Reshaping a minibinder against a helicase-associated domain

A phenylalanine stands out on one of this target's helices, an aromatic ring in a site otherwise rich in arginines. The target is a helicase-associated domain-containing protein from Attheya septentrionalis, possibly just one domain of it, and the binder is an 81-residue helical miniprotein. All structures and outcomes here came from a structural model, so they are plausible predictions that no experiment has checked.

Target sequence: MTPHNDVAWNHKLAELLAFKEVHGHTNVQRRNGSLGQWVMTQRRQYKMFRQENHTHLNQERINALNNVGFEWQIDKKTIRGWDDRFNELVVFKEGHGHTNVPQKDGPLGRWVSTQRRHYRFFKEGEDSQLTQERMDRLNQLEFEWSLKKSPSPSGSTERSDFQNN

Starting binder: SKTERAIKRAERIIKELKKKAEDEQSFEIISDMEWALKRIKKLAEKYKGKPLPKSLQRYFDYFMELAGDFSEYNGIPNPFQ

In silico complex, binder last:
């Protein structure tokens, strides 16, 4: 057994514990850099271990991950409901003064973008996941339904001036 | 029919993308794709034997956008390219 492989693995476990201390969970996303990639690798290796295939995961490492509450399976029960996401947005607004969570920031940012898409469905007369109650709650937060993004280099909208002149 | 084939293709795409879903954001996109497909199926049944509404294409467009979002997020080929 080569000790340096155990050292590198244990350094990543320590990073996971530090993540847990800050975030309260071990569900590191792909966008969280090398730690996110490492977490996904552990899940893939666990699947191989359960199938009795070749894997670098052993019982000692499985026990170590279990001791920190590591989530081996991601499924529909890990998806936050609308109310949970709304409460996260309330906290975000309290800390930042606005509701424009960047889509790249993770699930809350993606959830915000999804609300804007379904608002477009609603305005077009289509079925939407947004109810009147949900729209009212977002409006009470002064939610921005239309995001004003930085102009893209190629995407500037040419505006007709005939209405203004 | 063309719509039935498109629905079957969409079902296969969801099945294949689910195999690559390994975090919460990936499963949220899958859940949104499933929502869109459910609406497509409802419209296809409601307008069986009738001219299809333009809204059917809008739900297909959303589904394809979501598949692209999933593919970009996970670094895999877009199933519609």
């Amino acid at each position: 057994m080569t000790p340096h492989n155990d050292v590198a693995w244990n350094h990543k476990l320590a990073e996971l514990l530090a993540f847990k201390e800050v975030h309260g969970h071990t569900n590191v996303q792909r966008r969280n850099g090398s730690l996110g990639q490492w977490v996904m690798t552990q899940r893939r290796q666990y699947k191989m271990f359960r199938q009795e295939n070749h894997t670098h995961l052993n019982q000692e490492r499985i026990n170590a991950l279990n001791n920190v509450g590591f989530e081996w399976q991601i499924d529909k029960k890990t998806i936050r409901g609308w109310d949970d996401r709304f409460n996260e947005l309330v906290v975000f607004k309290e800390g930042h003064g606005h509701t424009n969570v960047p889509q790249k920031d993770g699930p809350l940012g993606r959830w915000v973008s999804t609300q804007r898409r379904h608002y477009r469905f609603f305005k077009e007369g289509e079925d939407s996941q947004l109810t009147q109650e949900r729209m009212d709650r977002l409006n009470q937060l002064e939610f921005e339904w239309s995001l004003k993004k930085s102009p893209s280099p190629s995407g500037s909208t040419e505006r007709s001036d005939f209405q203004n002149n | 029919s063309k719509t039935e084939r498109a629905i079957k293709r969409a079902e296969r795409i969801i099945k294949e993308l689910k195999k690559k879903a390994e975090d919460e954001q990936s499963f949220e996109i899958i859940s949104d794709m499933e929502w869109a497909l459910k609406r497509i199926k409802k419209l296809a049944e409601k307008y069986k034997g009738k001219p299809l509404p333009k809204s059917l294409q809008r739900y297909f467009d959303y589904f394809m956008e979501l598949a692209g979002d999933f593919s970009e997020y996970n670094g895999i080929p877009n199933p519609f390219q």

Each candidate was built on the current lead, initially the starting binder, and compared with it. Changed residues always belong to the binder, and the partners they touch belong to the target.

The first candidate combined Gln25Glu, Leu52Pro, Tyr62Phe and Asn74Tyr. Gln25, on helix 2, lay against Arg110, and loop residue Leu52 had no steady partner. On helix 3, Tyr62 rested on Arg117 and Phe121 while Asn74 grazed Arg30. The modelled interaction got stronger, and this became the current lead. Glu25 formed a salt bridge with Arg31, a backbone hydrogen bond with Gln29 and a contact with Pro107. Tyr74 settled onto Arg30, Phe62 kept the same partners, and Pro52 stayed free. An acid among arginines plausibly helped, though no change was isolated.

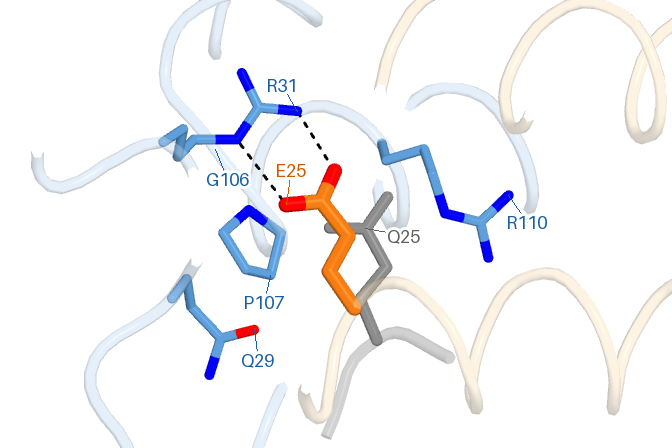
Gln25Glu near target Gln29, Arg31, Pro107 and Arg110, with the old side chain gray, the new one orange and target residues blue. Here and below, any dashes link polar atoms that lie close in one sampled model; the text goes by what most predictions agree on, which may be fewer bonds.

Next came Phe60Tyr and Glu65Asp on helix 3, where Phe60 had no lasting contact and Glu65 paired with Arg117. Predicted affinity rose, and both were carried forward. Asp65 kept the salt bridge and Tyr60 gained no steady partner, so the contacts leave the gain unexplained.

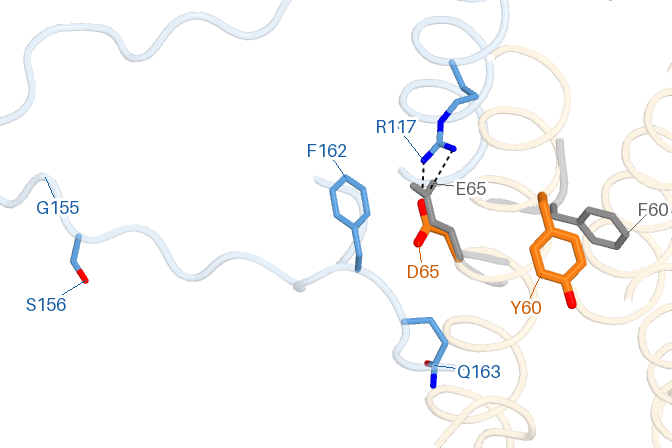
Glu65Asp and Phe60Tyr with target Arg117, Phe162 and Gln163.

Ser31Asn and Glu72Ser altered a helix 2 residue that brushed Ile79 and a helix 3 residue with no regular partner. Predicted affinity held level, and the current lead stayed. Asn31 still only skimmed Ile79 and Ser72 remained free, suggesting that neither position contributed much.

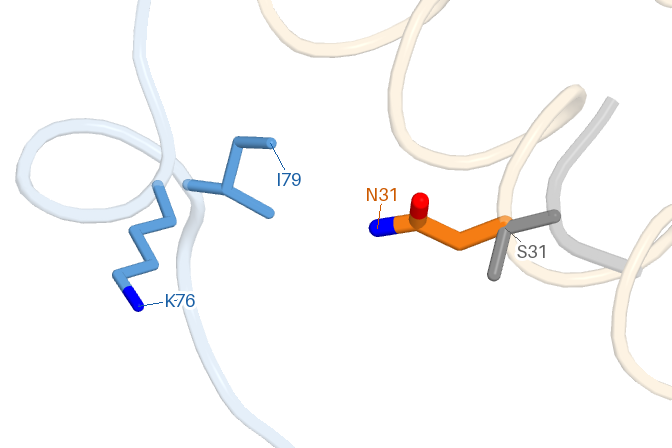
Ser31Asn beside target Lys76 and Ile79.

Another candidate carried Glu22Gln, Glu25Asp, Met64Leu and Leu66Phe. Loop residue Glu22 paired with Arg44, and Glu25 by now bridged both Arg31 and Arg110. On helix 3, Met64 was unengaged and Leu66 grazed Arg110. This set underperformed badly in silico. Gln22 traded its salt bridge for contacts with Met40 and Arg43, Asp25 kept Arg110 but lost Arg31, and Phe66 leaned on Thr114 and Arg117. The shorter acid may have lacked reach, or the new ring may have disturbed nearby packing, since binder Trp35 lost Phe121.

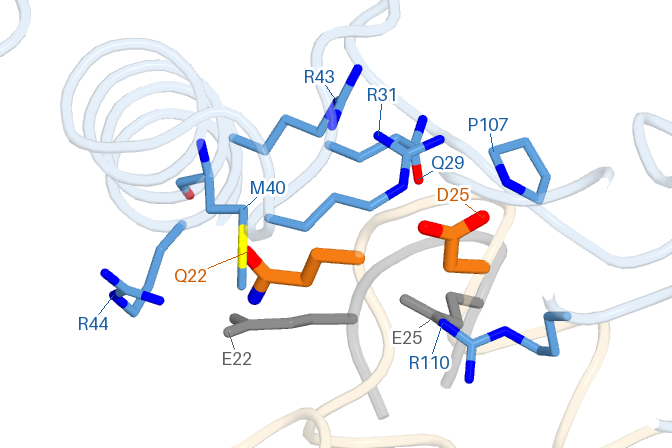
Glu25Asp and Glu22Gln with target Arg31, Met40, Arg44 and Arg110.

Glu24Arg and Ile29Met followed, both on helix 2. Glu24 held Arg80 through a salt bridge and a hydrogen bond, and also touched Gln29 and Ile79. Ile29 rested on Arg110. Predicted affinity fell sharply. Met29 kept its partner, but Arg24 only skirted Thr78, Arg80 and Arg85. Placing a positive charge among arginines was the likelier problem.

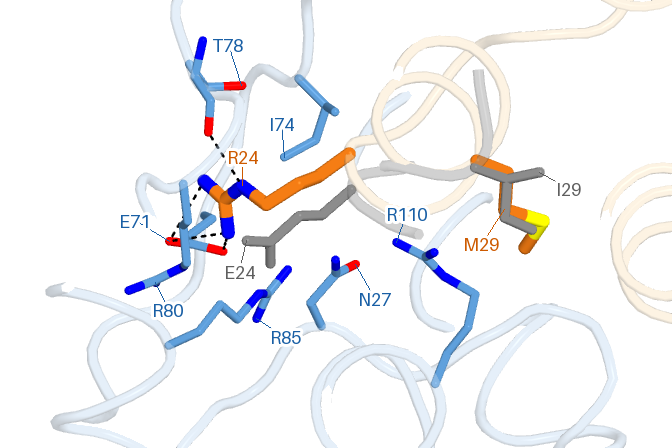
Glu24Arg and Ile29Met with target Thr78, Arg80, Arg85 and Arg110.

Arg39Lys and Phe62Gln replaced a helix 2 salt bridge partner of Asp127 and the ring lying on Arg117 and Phe121. The modelled interaction got much weaker. Both new residues kept the same partners, so the contacts alone give no explanation. Glutamine may simply be a poor substitute for a broad aromatic face.

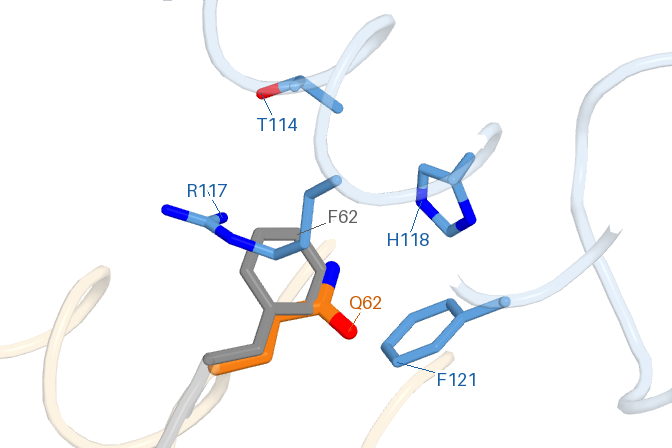
Phe62Gln beside target Arg117, His118 and Phe121.

Trp35Asp was paired with Tyr59Phe. Trp35, on helix 2, nestled against His118, Phe121, Asp127, Ser128 and Gln129. Tyr59, on helix 3, touched Phe121 and hydrogen bonded to the backbone of Asp127. The pair was expected to hurt severely, and the model could no longer place the binder reliably. Aspartate probably left a gap and repelled Asp127, while phenylalanine lacks tyrosine's hydrogen bonding hydroxyl.

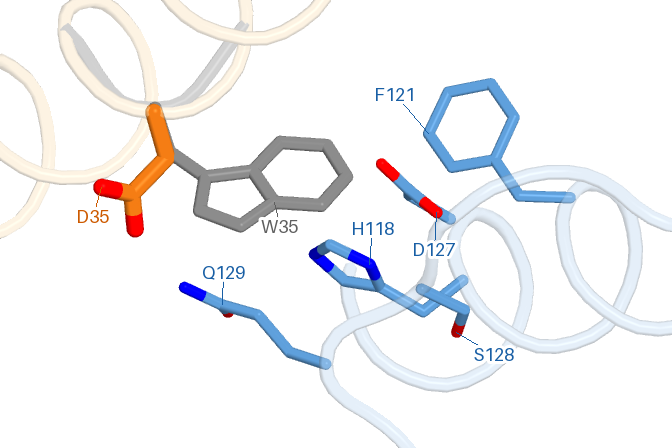
Trp35Asp laid onto the earlier pose, with target His118, Phe121 and Asp127.

Glu22Gln and Met64Leu then returned alongside Glu25Tyr and Tyr74Met. Glu22 had been paired with Arg44, Met64 free, Glu25 bridged to Arg31 and Arg110, and Tyr74 against Arg30. Predicted affinity fell. Gln22 touched Met40, Leu64 reached Arg159, and Met74 made a backbone hydrogen bond with Arg30. Tyr25 lay on Gln29, Pro107 and Arg110, but such packing probably could not replace the lost charge pairing.

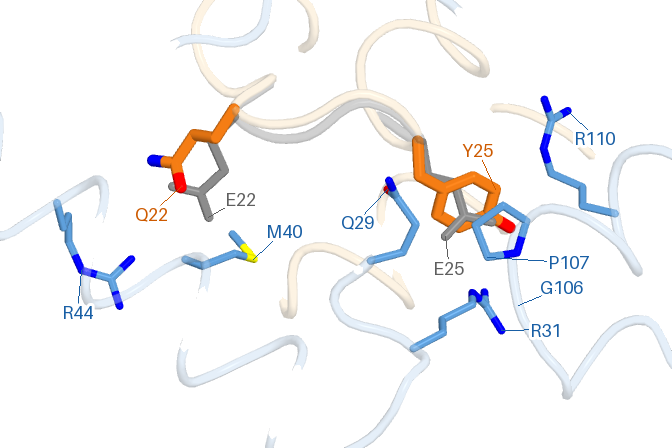
Glu25Tyr and Glu22Gln with target Arg31, Arg44, Pro107 and Arg110.

Glu22Trp and Glu28Gln removed the acid paired with Arg44 and a helix 2 acid that touched Ile79 and bridged Arg85 and Arg110. The candidate performed about the same in silico and was not adopted. The binder shifted, with Trp22 on target Ile74 and Gln28 retaining only Ile79. New packing may have offset the lost salt bridges.

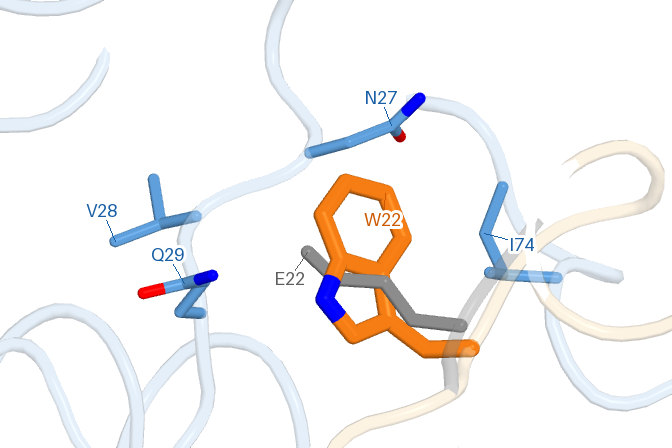
Glu22Trp, with the old binder laid onto the new pose, near target Gln29 and Ile74.

The next set was Glu22Lys, Phe27Tyr, Ile40Val and Glu72Ser. Glu22 still paired with Arg44, and Phe27, on helix 2, rested on target Ile74, Asp75 and Ile79. Binder Ile40 and Glu72 had no steady partners. This candidate outperformed the current lead in silico and replaced it. Tyr27 lay against Asp75, Lys76 and Ile79, Lys22 hardly reached Arg30 and Met40, and Val40 and Ser72 stayed free. Binder Glu24 also picked up Asn27 and Arg85. Tyrosine may suit that partly polar loop, although credit cannot be assigned, and the Arg44 bridge looked dispensable.

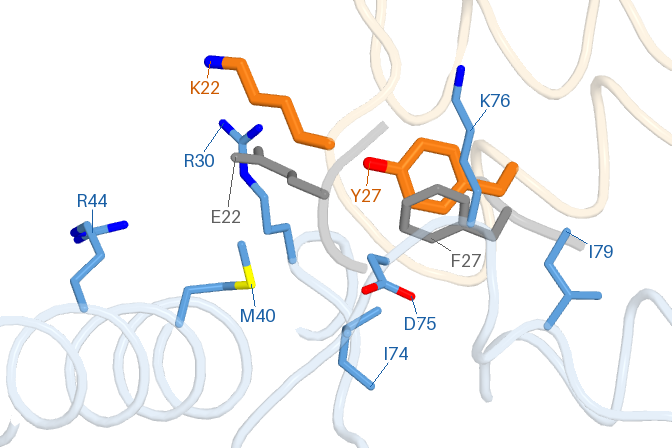
Phe27Tyr and Glu22Lys with target Arg44, Asp75, Lys76 and Ile79.

Tyr27Arg, Glu28His, Pro52Leu and Ser55Lys came together. Tyr27 and Glu28 flanked Ile79, with Glu28 bridging Arg85 and Arg110. Pro52 now touched Phe162, and Ser55, on helix 3, hydrogen bonded to Glu126. Predicted affinity dropped steeply. In a shifted pose, Arg27 found no lasting partner, His28 and Leu52 only grazed Arg85 and Phe162, and Lys55 touched Glu126 without the hydrogen bond. Losing a ring and an acid while adding positive charge probably suited this basic patch poorly.

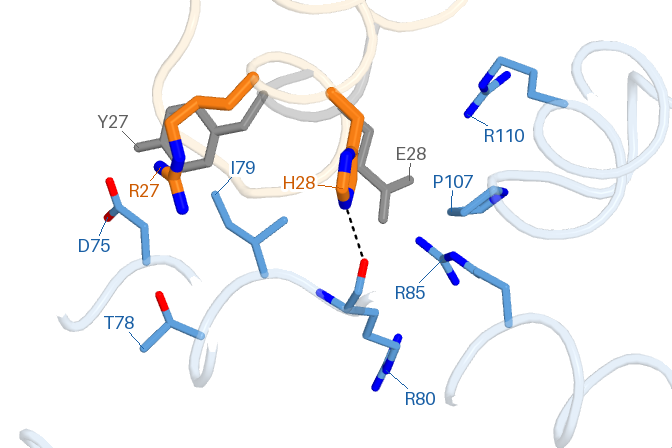
Glu28His and Tyr27Arg with target Asp75, Ile79, Arg85 and Arg110.

Asp23Ser and Phe62Lys changed a loop residue touching Gln29 and the ring on Arg117 and Phe121. The candidate fared far worse in silico, with no trustworthy binding arrangement. Lysine would give up aromatic packing and bring a like charge near Arg117, though Ser23 may have contributed too.

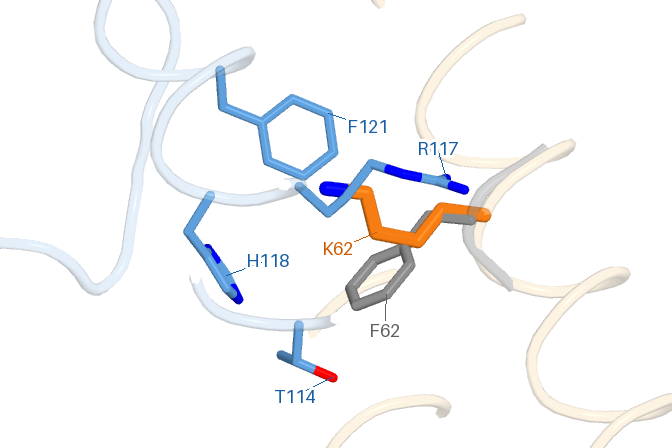
Phe62Lys laid onto the earlier pose, with target Arg117, His118 and Phe121.

Ile29Val, Asp32Glu, Arg58Thr and Tyr60Phe spanned helices 2 and 3. Ile29 rested on Arg110 and Asp32 paired with it. Arg58 touched Glu124 and bridged Glu126, while Tyr60 now lay on Ser160 and Phe162. The modelled interaction weakened greatly. Val29 scarcely reached Arg110, Glu32 turned to Thr114 and His118, Thr58 touched Phe121, and Phe60 lost its partners. The broken salt bridges were a likely cause, with even a longer acid failing to preserve Asp32's pairing.

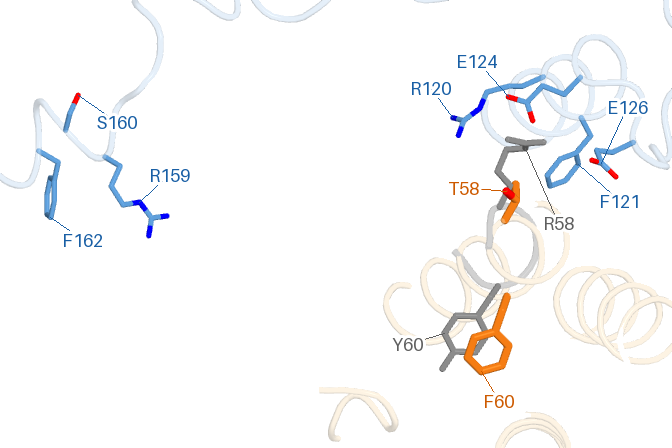
Arg58Thr and Tyr60Phe with target Phe121, Glu126, Ser160 and Phe162.

Another candidate joined Glu24Leu, Glu25Asp, Ser55Ala and Tyr73His. Glu24 bridged Arg80 and Arg85, Glu25 bridged Arg31 and Arg110, and Ser55 bonded to Glu126. Tyr73, on helix 3, touched Arg31 and hydrogen bonded to Gln103. The combination was expected to hurt. Leu24 and His73 had no steady contacts, Asp25 switched to Arg85, and Ala55 merely touched Glu126. The loss of polar pairings probably added up.

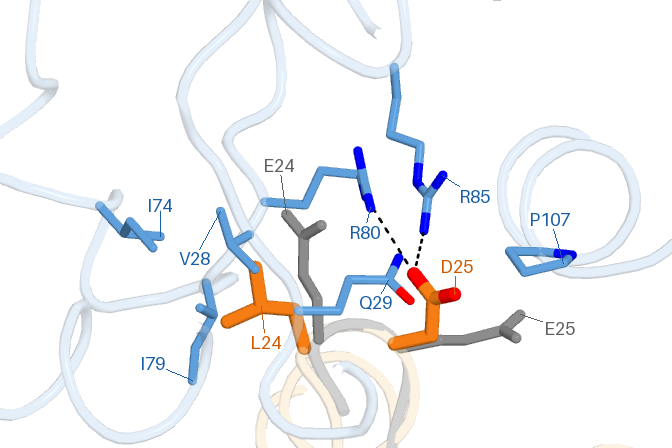
Glu24Leu and Glu25Asp, with the old binder laid onto the new pose, near target Arg80, Arg85 and Pro107.

Trp35Glu, Lys42Glu, Gln57Glu and Asp69Glu placed glutamates along helices 2 and 3. Trp35 sat by His118, Phe121 and Asp127, and Lys42 paired with Asp127. Gln57 bonded to the backbone of Ser160 and Phe162, and Asp69 brushed Gln103. Predicted affinity plunged, and no dependable pose emerged. Removing the large ring and crowding acids around Asp127 was the likely reason.

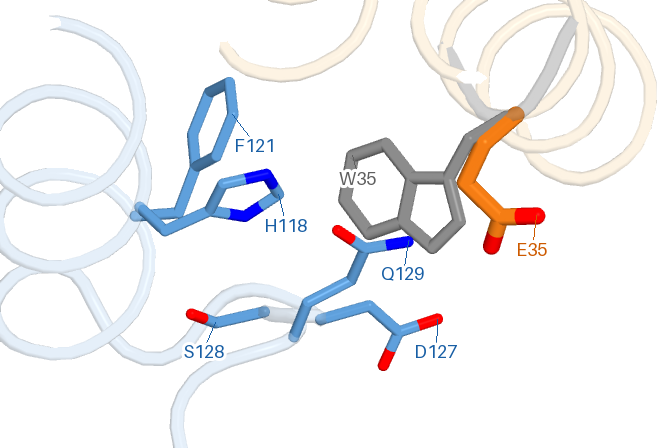
Trp35Glu laid onto the earlier pose, with target His118, Phe121 and Asp127.

The best design overall was the one that introduced Tyr27. It carried Glu22Lys, Gln25Glu, Phe27Tyr, Ile40Val, Leu52Pro, Phe60Tyr, Tyr62Phe, Glu65Asp, Glu72Ser and Asn74Tyr, and far outperformed the start in silico, with a confidently modelled interface.

Final binder: SKTERAIKRAERIIKELKKKAKDEESYEIISDMEWALKRVKKLAEKYKGKPPPKSLQRYYDFFMDLAGDFSSYYGIPNPFQ

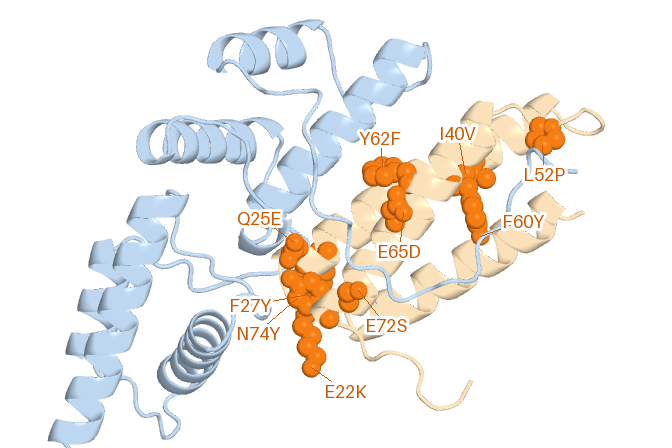
The final complex, with the target pale blue, the binder pale orange and side chains that differ from the start as orange spheres.

The predictions favor a binder that matches each patch of this target separately, although every candidate mixed several changes. Around target Phe121 they favor aromatics: Trp35, Tyr59 and Phe62. Facing target Arg31, Arg80, Arg85 and Arg110 they favor acids, especially Glu24 and Glu25, supported by Glu28 and Asp32, with Asp65 meeting Arg117. At target Glu126 and Asp127 the preference reverses, toward binder Arg39, Lys42 and Arg58. Binder tyrosines at 27, 60, 73 and 74 line the edges, while positions 22, 31 and 72 appear tolerant. The modelling argues against an acid at 35, a positive charge at 24, a nonaromatic residue at 62, and shortening or neutralizing Glu25.